Design review of an antibody Fv against an HTH hxlR-type domain-containing protein

The site on this HTH hxlR-type domain-containing protein posed a problem of mixed chemistry. Arginines and other polar side chains lay beside exposed hydrophobic groups, so a binder had to cover nonpolar surface while offering partners to the charges it shielded from water. All structures and outcomes here were computed rather than measured, with each effect reflecting how a predicted interface was rated.

Target sequence: MKKTVTGCSVEEAMHLLGGRWRLLIVSYLVDGPQRFNELRRLMPGISQRMLTLDLRALEEAGLIKRTVYPTVPVKVEYSLTEDGSRLEKVVAVVKEFGLWLKDRDAQAADARDSSPELVI

Starting Fv: VH: EVQLVESGGGLVQPGGSLRLSCAASGFTISKYEINWVRQAPGKGLEWVGQILPITEDSTTHYAESVKGRFTISRDDSKNSLYLQMNSLKTEDTAVYYCARLDILKPPRQDYWGQGTTVTVSS VL: DIVMTQTPLSLSVTPGQPASISCKSSQSLLPYYGRIFLNWVLQKPGQSPQRLIYEASNRDSGVPDRFSGSGSGTDFTLKISRVEAEDVGVYYCMQNDDYWTFGQGTKLEIK

Antibody residues carry the prefix HC (heavy chain) or LC (light chain) and are numbered sequentially along each chain. Residues without a prefix belong to the target.

The first candidate combined HC T55S with LC Y33M. HC Thr55 had rested against Arg66 and made a backbone hydrogen bond to Tyr78, while LC Tyr33 had touched Arg22 and hydrogen-bonded to the Gly18 backbone. The pair was predicted to improve binding and became the working design. HC Ser55 kept the backbone bond without the Arg66 contact, LC Met33 lay against Leu53, and neighbouring LC Tyr32 gained contact with Trp21. A flexible methionine may have let this loop settle onto the hydrophobic surface, although neither mutation was tested alone.

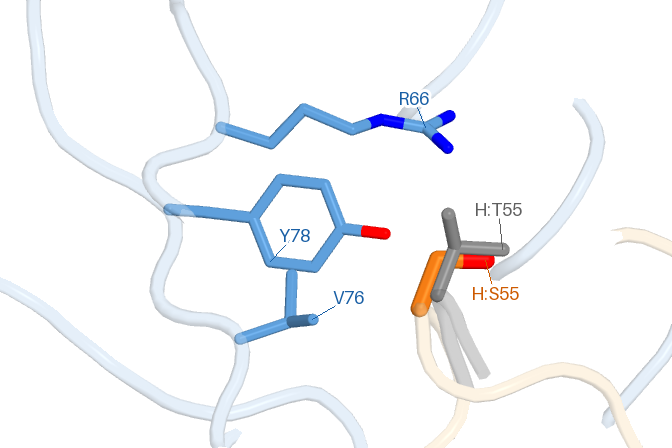
HC T55S beside Arg66, Val76 and Tyr78, with the old side chain gray, the new one orange and target residues blue. Here and below, any dashes link polar atoms that lie close in one sampled model; the text goes by what most predictions agree on, which may be fewer bonds.

Next came HC S30R with LC D97T. HC Ser30 had no consistent target contact, and LC Asp97 only grazed Ser47 and Arg49. This candidate was a poorer predicted binder and was set aside. HC Arg30 brushed Val74, and LC Thr97 stayed at the margin of the interface. Both mutations made the antibody more positive, which may have suited the arginine-rich site badly.

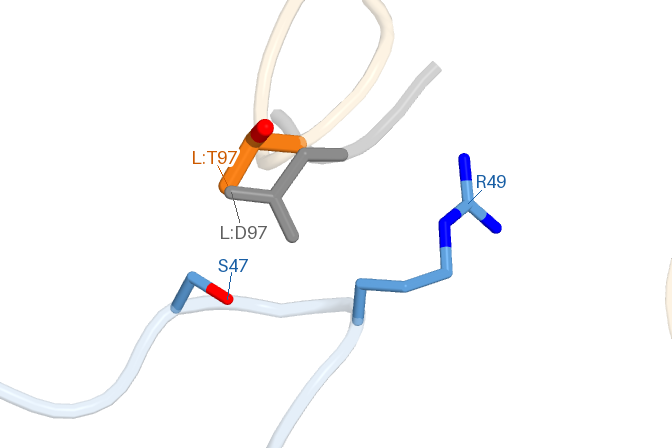
LC D97T near the target's Ser47 and Arg49.

LC F37V and LC D97P replaced a phenylalanine lying across Arg49 and Leu53 and the aspartate beside Ser47 and Arg49. They were predicted to impair binding severely. No reliable complex emerged, so the new contacts could not be assessed. Valine may have been too short to replace the ring, and proline may have distorted its loop.

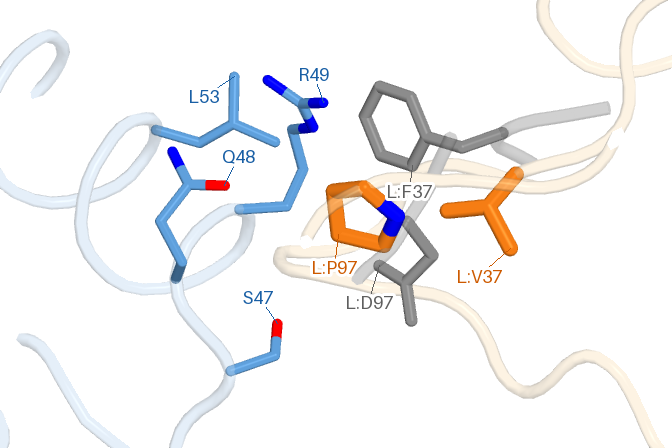
LC F37V and LC D97P superimposed on the working design's pose, with Ser47, Gln48, Arg49 and Leu53.

Another candidate joined HC I54T to LC Y32A. HC Ile54 had touched Val76, while LC Tyr32 had nestled among Trp21, Met50, Leu53 and Asp54, hydrogen-bonding to the last. The result was a poorer predicted binder. HC Thr54 contacted Val74 instead, and LC Ala32 reached only Met50. Losing a ring that covered nonpolar surface, along with a hydroxyl suited to aspartate, was a plausible cost, though the heavy-chain mutation could have contributed.

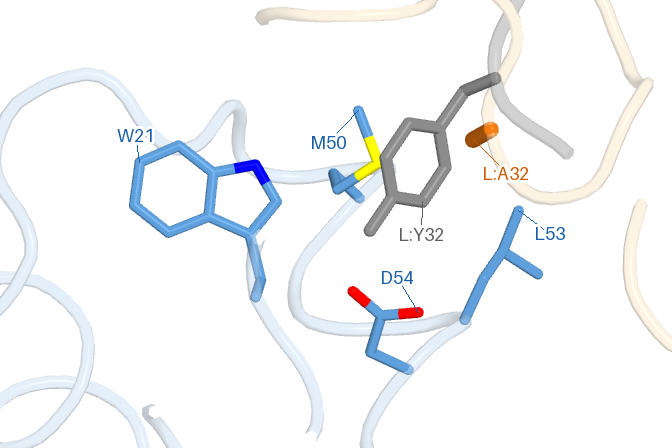
LC Y32A with Trp21, Met50, Leu53 and Asp54 of the target.

LC N96E was then paired with LC D97T. LC Asn96 had bonded to Arg49 through its backbone, next to the light contacts of LC Asp97 with Ser47 and Arg49. Predicted binding was essentially unchanged, and the working design stood. LC Glu96 kept the backbone bond and added a salt bridge to Arg49, which LC Thr97 only skimmed. In effect a negative charge moved along by one position, so a gain and a loss may have cancelled.

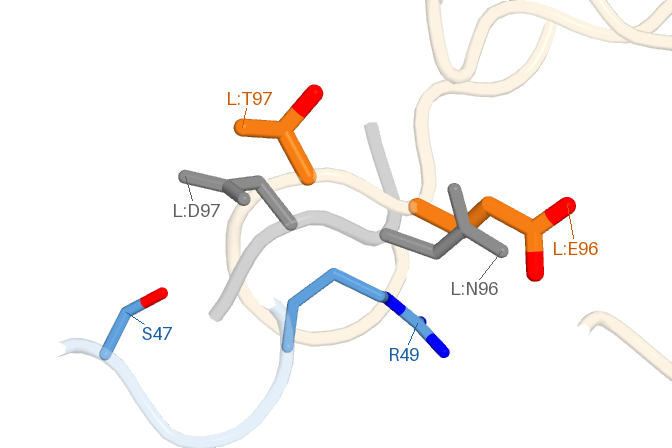
LC N96E and LC D97T alongside Ser47 and Arg49.

HC D57S and LC F37W followed. HC Asp57 had formed a salt bridge with the target's Arg35 and hydrogen bonds to the backbone of Phe36 and Asn37, while LC Phe37 had covered Arg49 and Leu53. This was a much poorer predicted binder. LC Trp37 retained both partners, but HC Ser57 bonded to Arg66 instead, and nearby HC Glu56 and HC Thr59 lost their hydrogen bonds to the target. The aspartate had probably held a wider polar network in register, although the bulkier tryptophan could not be cleared of blame.

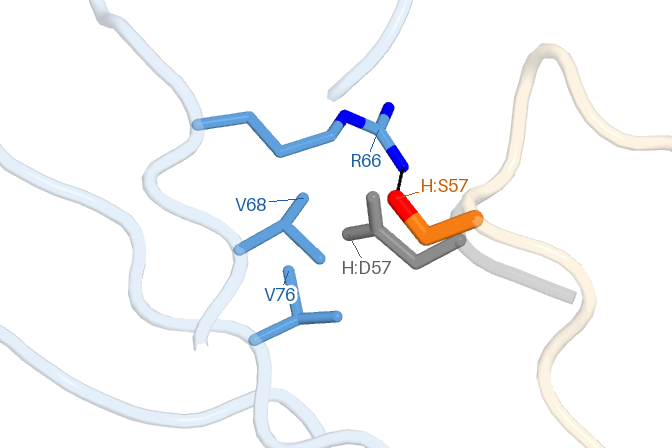
HC D57S with Arg66, Val68 and Val76, the earlier binder overlaid on the candidate's pose.

HC K31D and LC L38F altered two residues that had no persistent contact with the target. The candidate was a better predicted binder, and both mutations were carried forward. Neither new side chain made steady contact either, so the contacts did not explain the gain. Exchanging lysine for aspartate may have favored approach to the basic site, or phenylalanine may have changed the support beneath its loop.

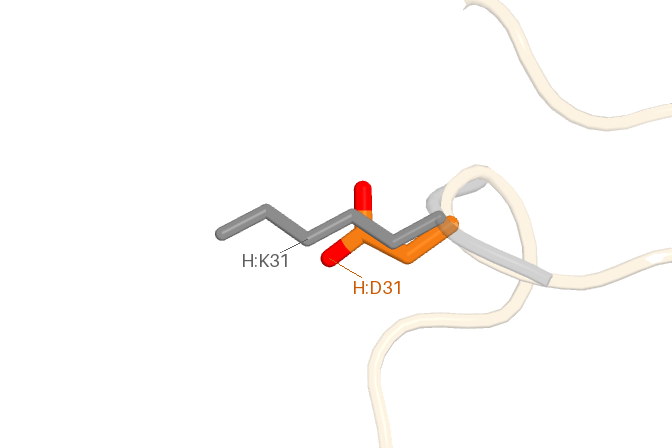
HC K31D, with no target residue near enough to be drawn.

On that background, HC E33D shortened a side chain salt-bridged to Arg49, and HC S55V changed the residue whose backbone bonded to Tyr78. Together they were predicted to impair binding greatly. Both interactions survived, and HC Val55 added contacts with Arg66 and Val76, but HC Ile54 lost its own contact with Val76. The branched valine may have displaced its neighbour, or the shorter acid may have strained the fit. These modest shifts did not readily account for so large a loss.

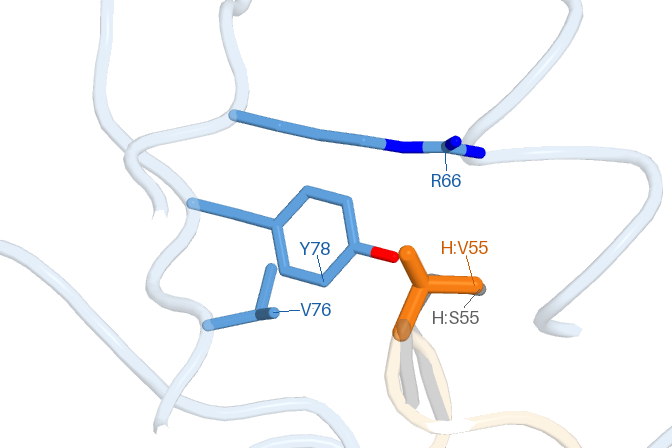
HC S55V next to Arg66, Val76 and Tyr78.

The next candidate carried HC E56Y and LC F37N. HC Glu56 had lain against Phe36 and Thr52 and hydrogen-bonded to Gln48 and Thr52, while LC Phe37 had spanned Arg49 and Leu53. It was a far poorer predicted binder, and its placement on the target was too uncertain to interpret. Putting a bulky ring at a hydrogen-bonding position and a small amide at a hydrophobic one may have disrupted both chains' contributions.

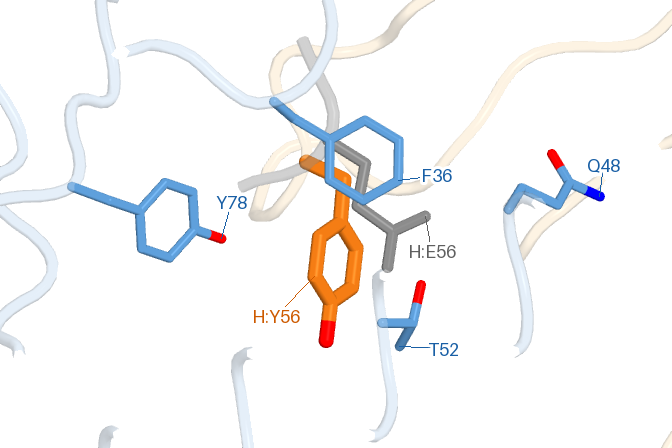
HC E56Y with the target's Phe36, Gln48, Thr52 and Tyr78.

HC S55R and LC Y32K replaced the serine bonded to Tyr78 and the tyrosine touching Trp21, Met50 and Asp54. The prediction was for sharply impaired binding. HC Arg55 kept the backbone bond and found a salt bridge with Glu59, but it also sat close to Arg56 and Arg66. LC Lys32 contacted only Met50 and made no salt bridge with Asp54. Repulsion among the arginines and lost aromatic contact probably outweighed the new ion pair.

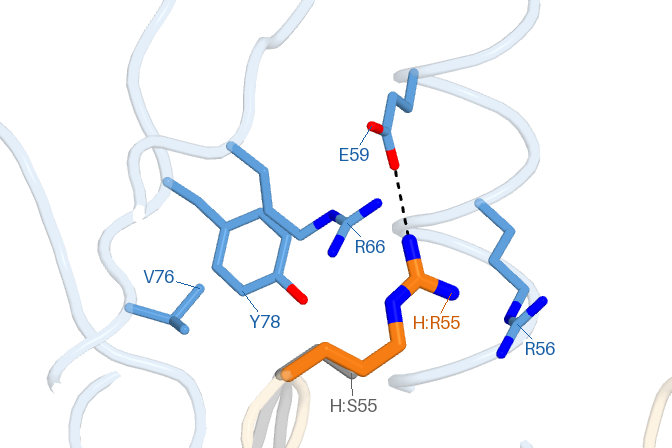
HC S55R among Arg56, Glu59, Arg66, Val76 and Tyr78.

HC L104Y was tried with LC F37N. HC Leu104 had made only glancing contact with Thr52, Leu53 and Arg56, and LC Phe37 had rested on Arg49 and Leu53. The combination gave a poorer predicted binder. HC Tyr104 fitted more closely against the leucine's neighbours, whereas LC Asn37 left Leu53 and scarcely reached Arg49. Any benefit from the new ring apparently failed to repay the loss of the old one.

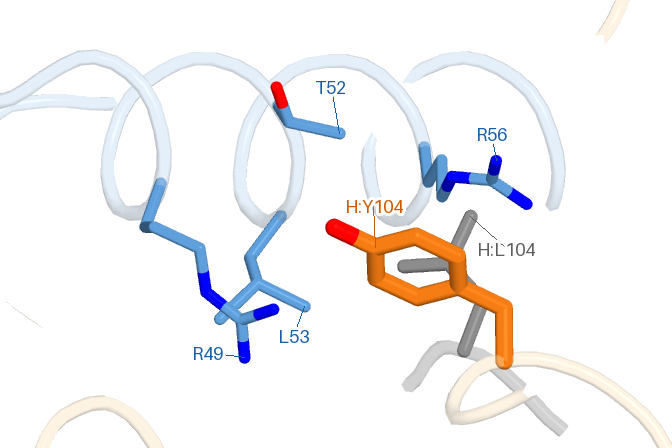
HC L104Y beside Arg49, Thr52, Leu53 and Arg56.

LC F37D and LC D97L changed the ring over Arg49 and Leu53 and an aspartate that now hydrogen-bonded to Ser47 and, through its backbone, to Arg49. This candidate was a much poorer predicted binder. LC Asp37 formed a salt bridge with Arg49 but did not touch Leu53, and Arg49 lost its bonds to HC Glu33 and LC Asn96. LC Leu97 kept neither hydrogen bond. The new acid seemed to compete for an arginine that already had partners.

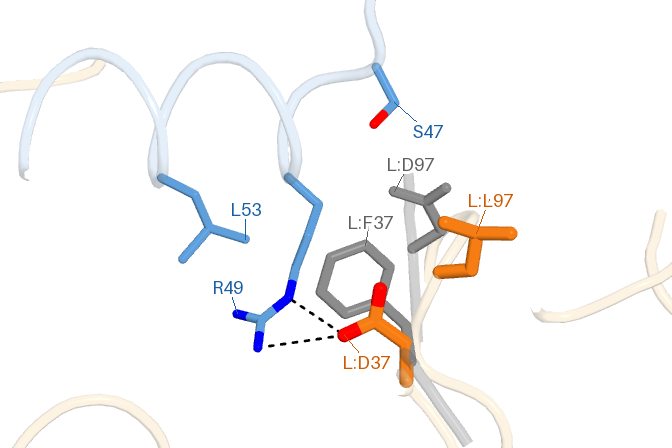
LC F37D and LC D97L with Ser47, Arg49 and Leu53.

LC F37D was also combined with HC T59S, replacing the same ring and a threonine hydrogen-bonded to the target's Asn37. These mutations were predicted to impair binding. HC Ser59 preserved its hydrogen bond, while LC Asp37 again paired with Arg49 as HC Glu33 and LC Asn96 lost their bonds to it. The repeated pattern pointed toward LC F37D, and the smaller penalty suggested that LC D97L had added to the previous loss.

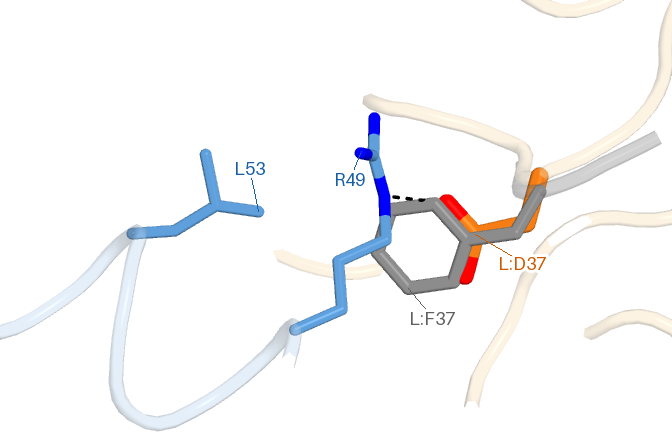
LC F37D facing the target's Arg49 and Leu53.

HC E33G and HC D57M exchanged two acids for neutral residues. HC Glu33 had paired with Arg49, and HC Asp57 had engaged Arg35, Phe36 and Asn37. A far poorer predicted binder resulted, with no dependable arrangement of the complex. Neither replacement could form a salt bridge, so the heavy chain had probably lost interactions that oriented it.

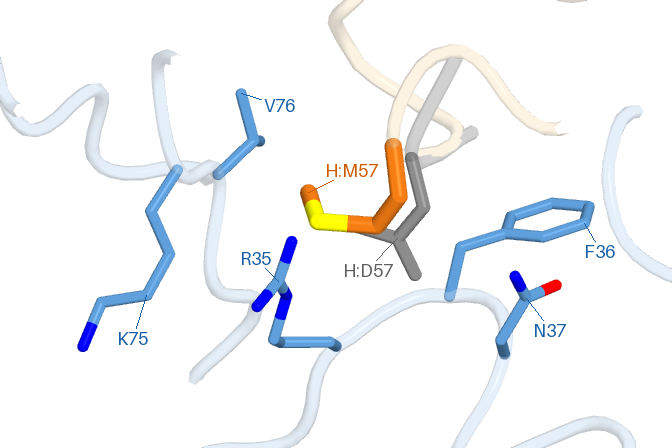
HC D57M placed on the working design's pose, near Arg35, Phe36, Asn37, Lys75 and Val76.

In the following candidate, HC K105E reversed a charge at the edge of Arg56, and LC F37Q replaced the ring against Arg49 and Leu53. Binding was predicted to be impaired. HC Glu105 ended up near the like-charged Glu60, and LC Gln37 made only faint contact with Arg49. Either could have been responsible, and the first suggested that an added acid needed suitable neighbours even on a largely basic site.

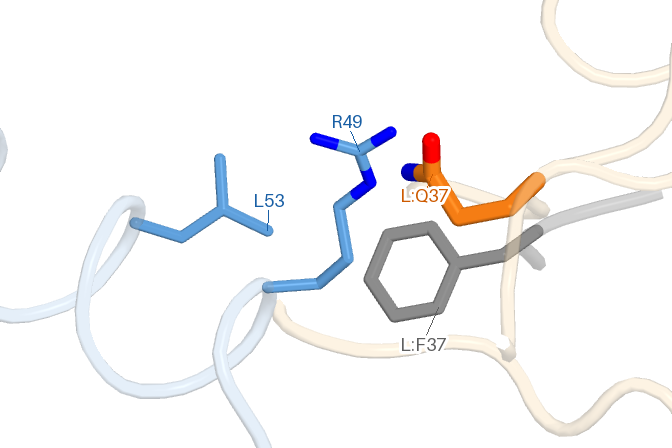
LC F37Q shown with Arg49 and Leu53.

HC R108S and LC Y99V changed a residue in the third hypervariable loop of each chain, neither in steady contact with the target. They were predicted to improve binding and entered the working design. The replacements also made no steady contact, and LC Arg35 drew back from Leu53, so the contacts offered no clear explanation. Reduced positive charge or altered loop packing might have helped.

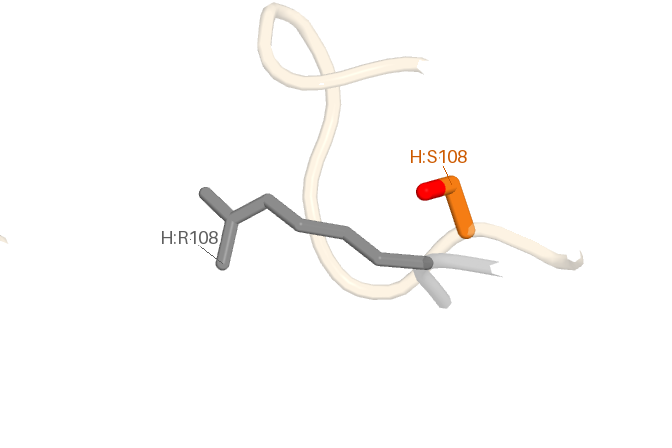
HC R108S, with no target residue within drawing range.

LC R35F was then coupled with LC F37D. LC Arg35 had only brushed Leu53, while LC Phe37 had still covered both Leu53 and Arg49. The pair made a much poorer predicted binder and was not kept. LC Phe35 settled against Leu53, LC Asp37 formed a salt bridge with Arg49, and LC Asp98 gained bonds to Arg40 and the Gln48 backbone, but LC Asn96 lost its bond to Arg49. Dividing the original ring's contacts between two residues apparently did not reproduce its fit.

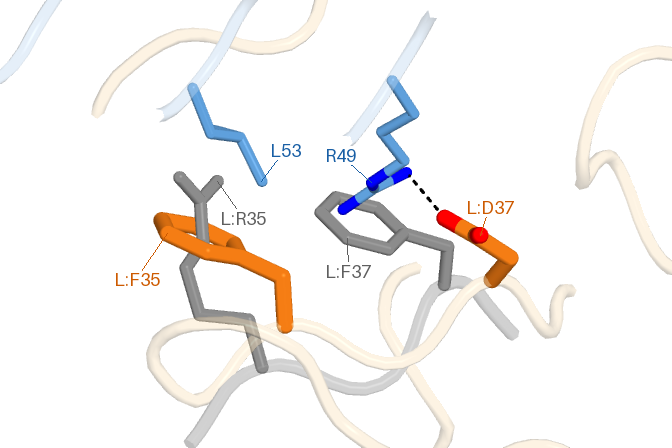
LC F37D and LC R35F around Arg49 and Leu53.

The best design overall carried HC K31D, HC T55S and HC R108S together with LC Y33M, LC L38F and LC Y99V. It was a far better predicted binder than the starting Fv, and its interface was modelled with confidence.

Final Fv: VH: EVQLVESGGGLVQPGGSLRLSCAASGFTISDYEINWVRQAPGKGLEWVGQILPISEDSTTHYAESVKGRFTISRDDSKNSLYLQMNSLKTEDTAVYYCARLDILKPPSQDYWGQGTTVTVSS VL: DIVMTQTPLSLSVTPGQPASISCKSSQSLLPYMGRIFFNWVLQKPGQSPQRLIYEASNRDSGVPDRFSGSGSGTDFTLKISRVEAEDVGVYYCMQNDDVWTFGQGTKLEIK

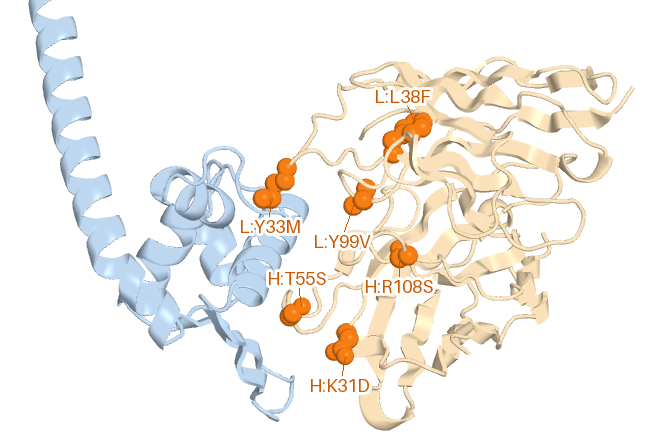
The whole final complex, with the target pale blue, the antibody pale orange and side chains that differ from the start as orange spheres.

On the heavy chain, the predictions favored acids with specific partners: HC Glu33 at Arg49, HC Glu56 at Thr52 and Phe36, and HC Asp57 at Arg35 and the Asn37 backbone. A small serine suited HC position 55, where the backbone supplied the bond to Tyr78, and the hydroxyl-bearing HC Thr59 bonded to Asn37. Aliphatic side chains completed this surface, with HC Leu52 on Gln48, HC Ile54 on Val76, HC Ile103 on Arg49, and HC Leu104 on Thr52 and Arg56.

On the light chain, they favored two aromatics: LC Tyr32, covering Trp21, Met50 and Leu53 while bonding to Asp54, and LC Phe37, spanning Leu53 and Arg49 while the LC Asn96 backbone held that arginine. Every candidate that replaced LC Phe37 was a poorer predicted binder, although each also carried a second mutation.

With the same caution about paired mutations, the predictions argued against removing the central acids, placing valine or arginine at HC position 55, or trading aromatic contact for another salt bridge to Arg49. They favored keeping this core and adjusting the residues around it, where two of the three retained pairs removed a positive charge that made no steady contact with the target.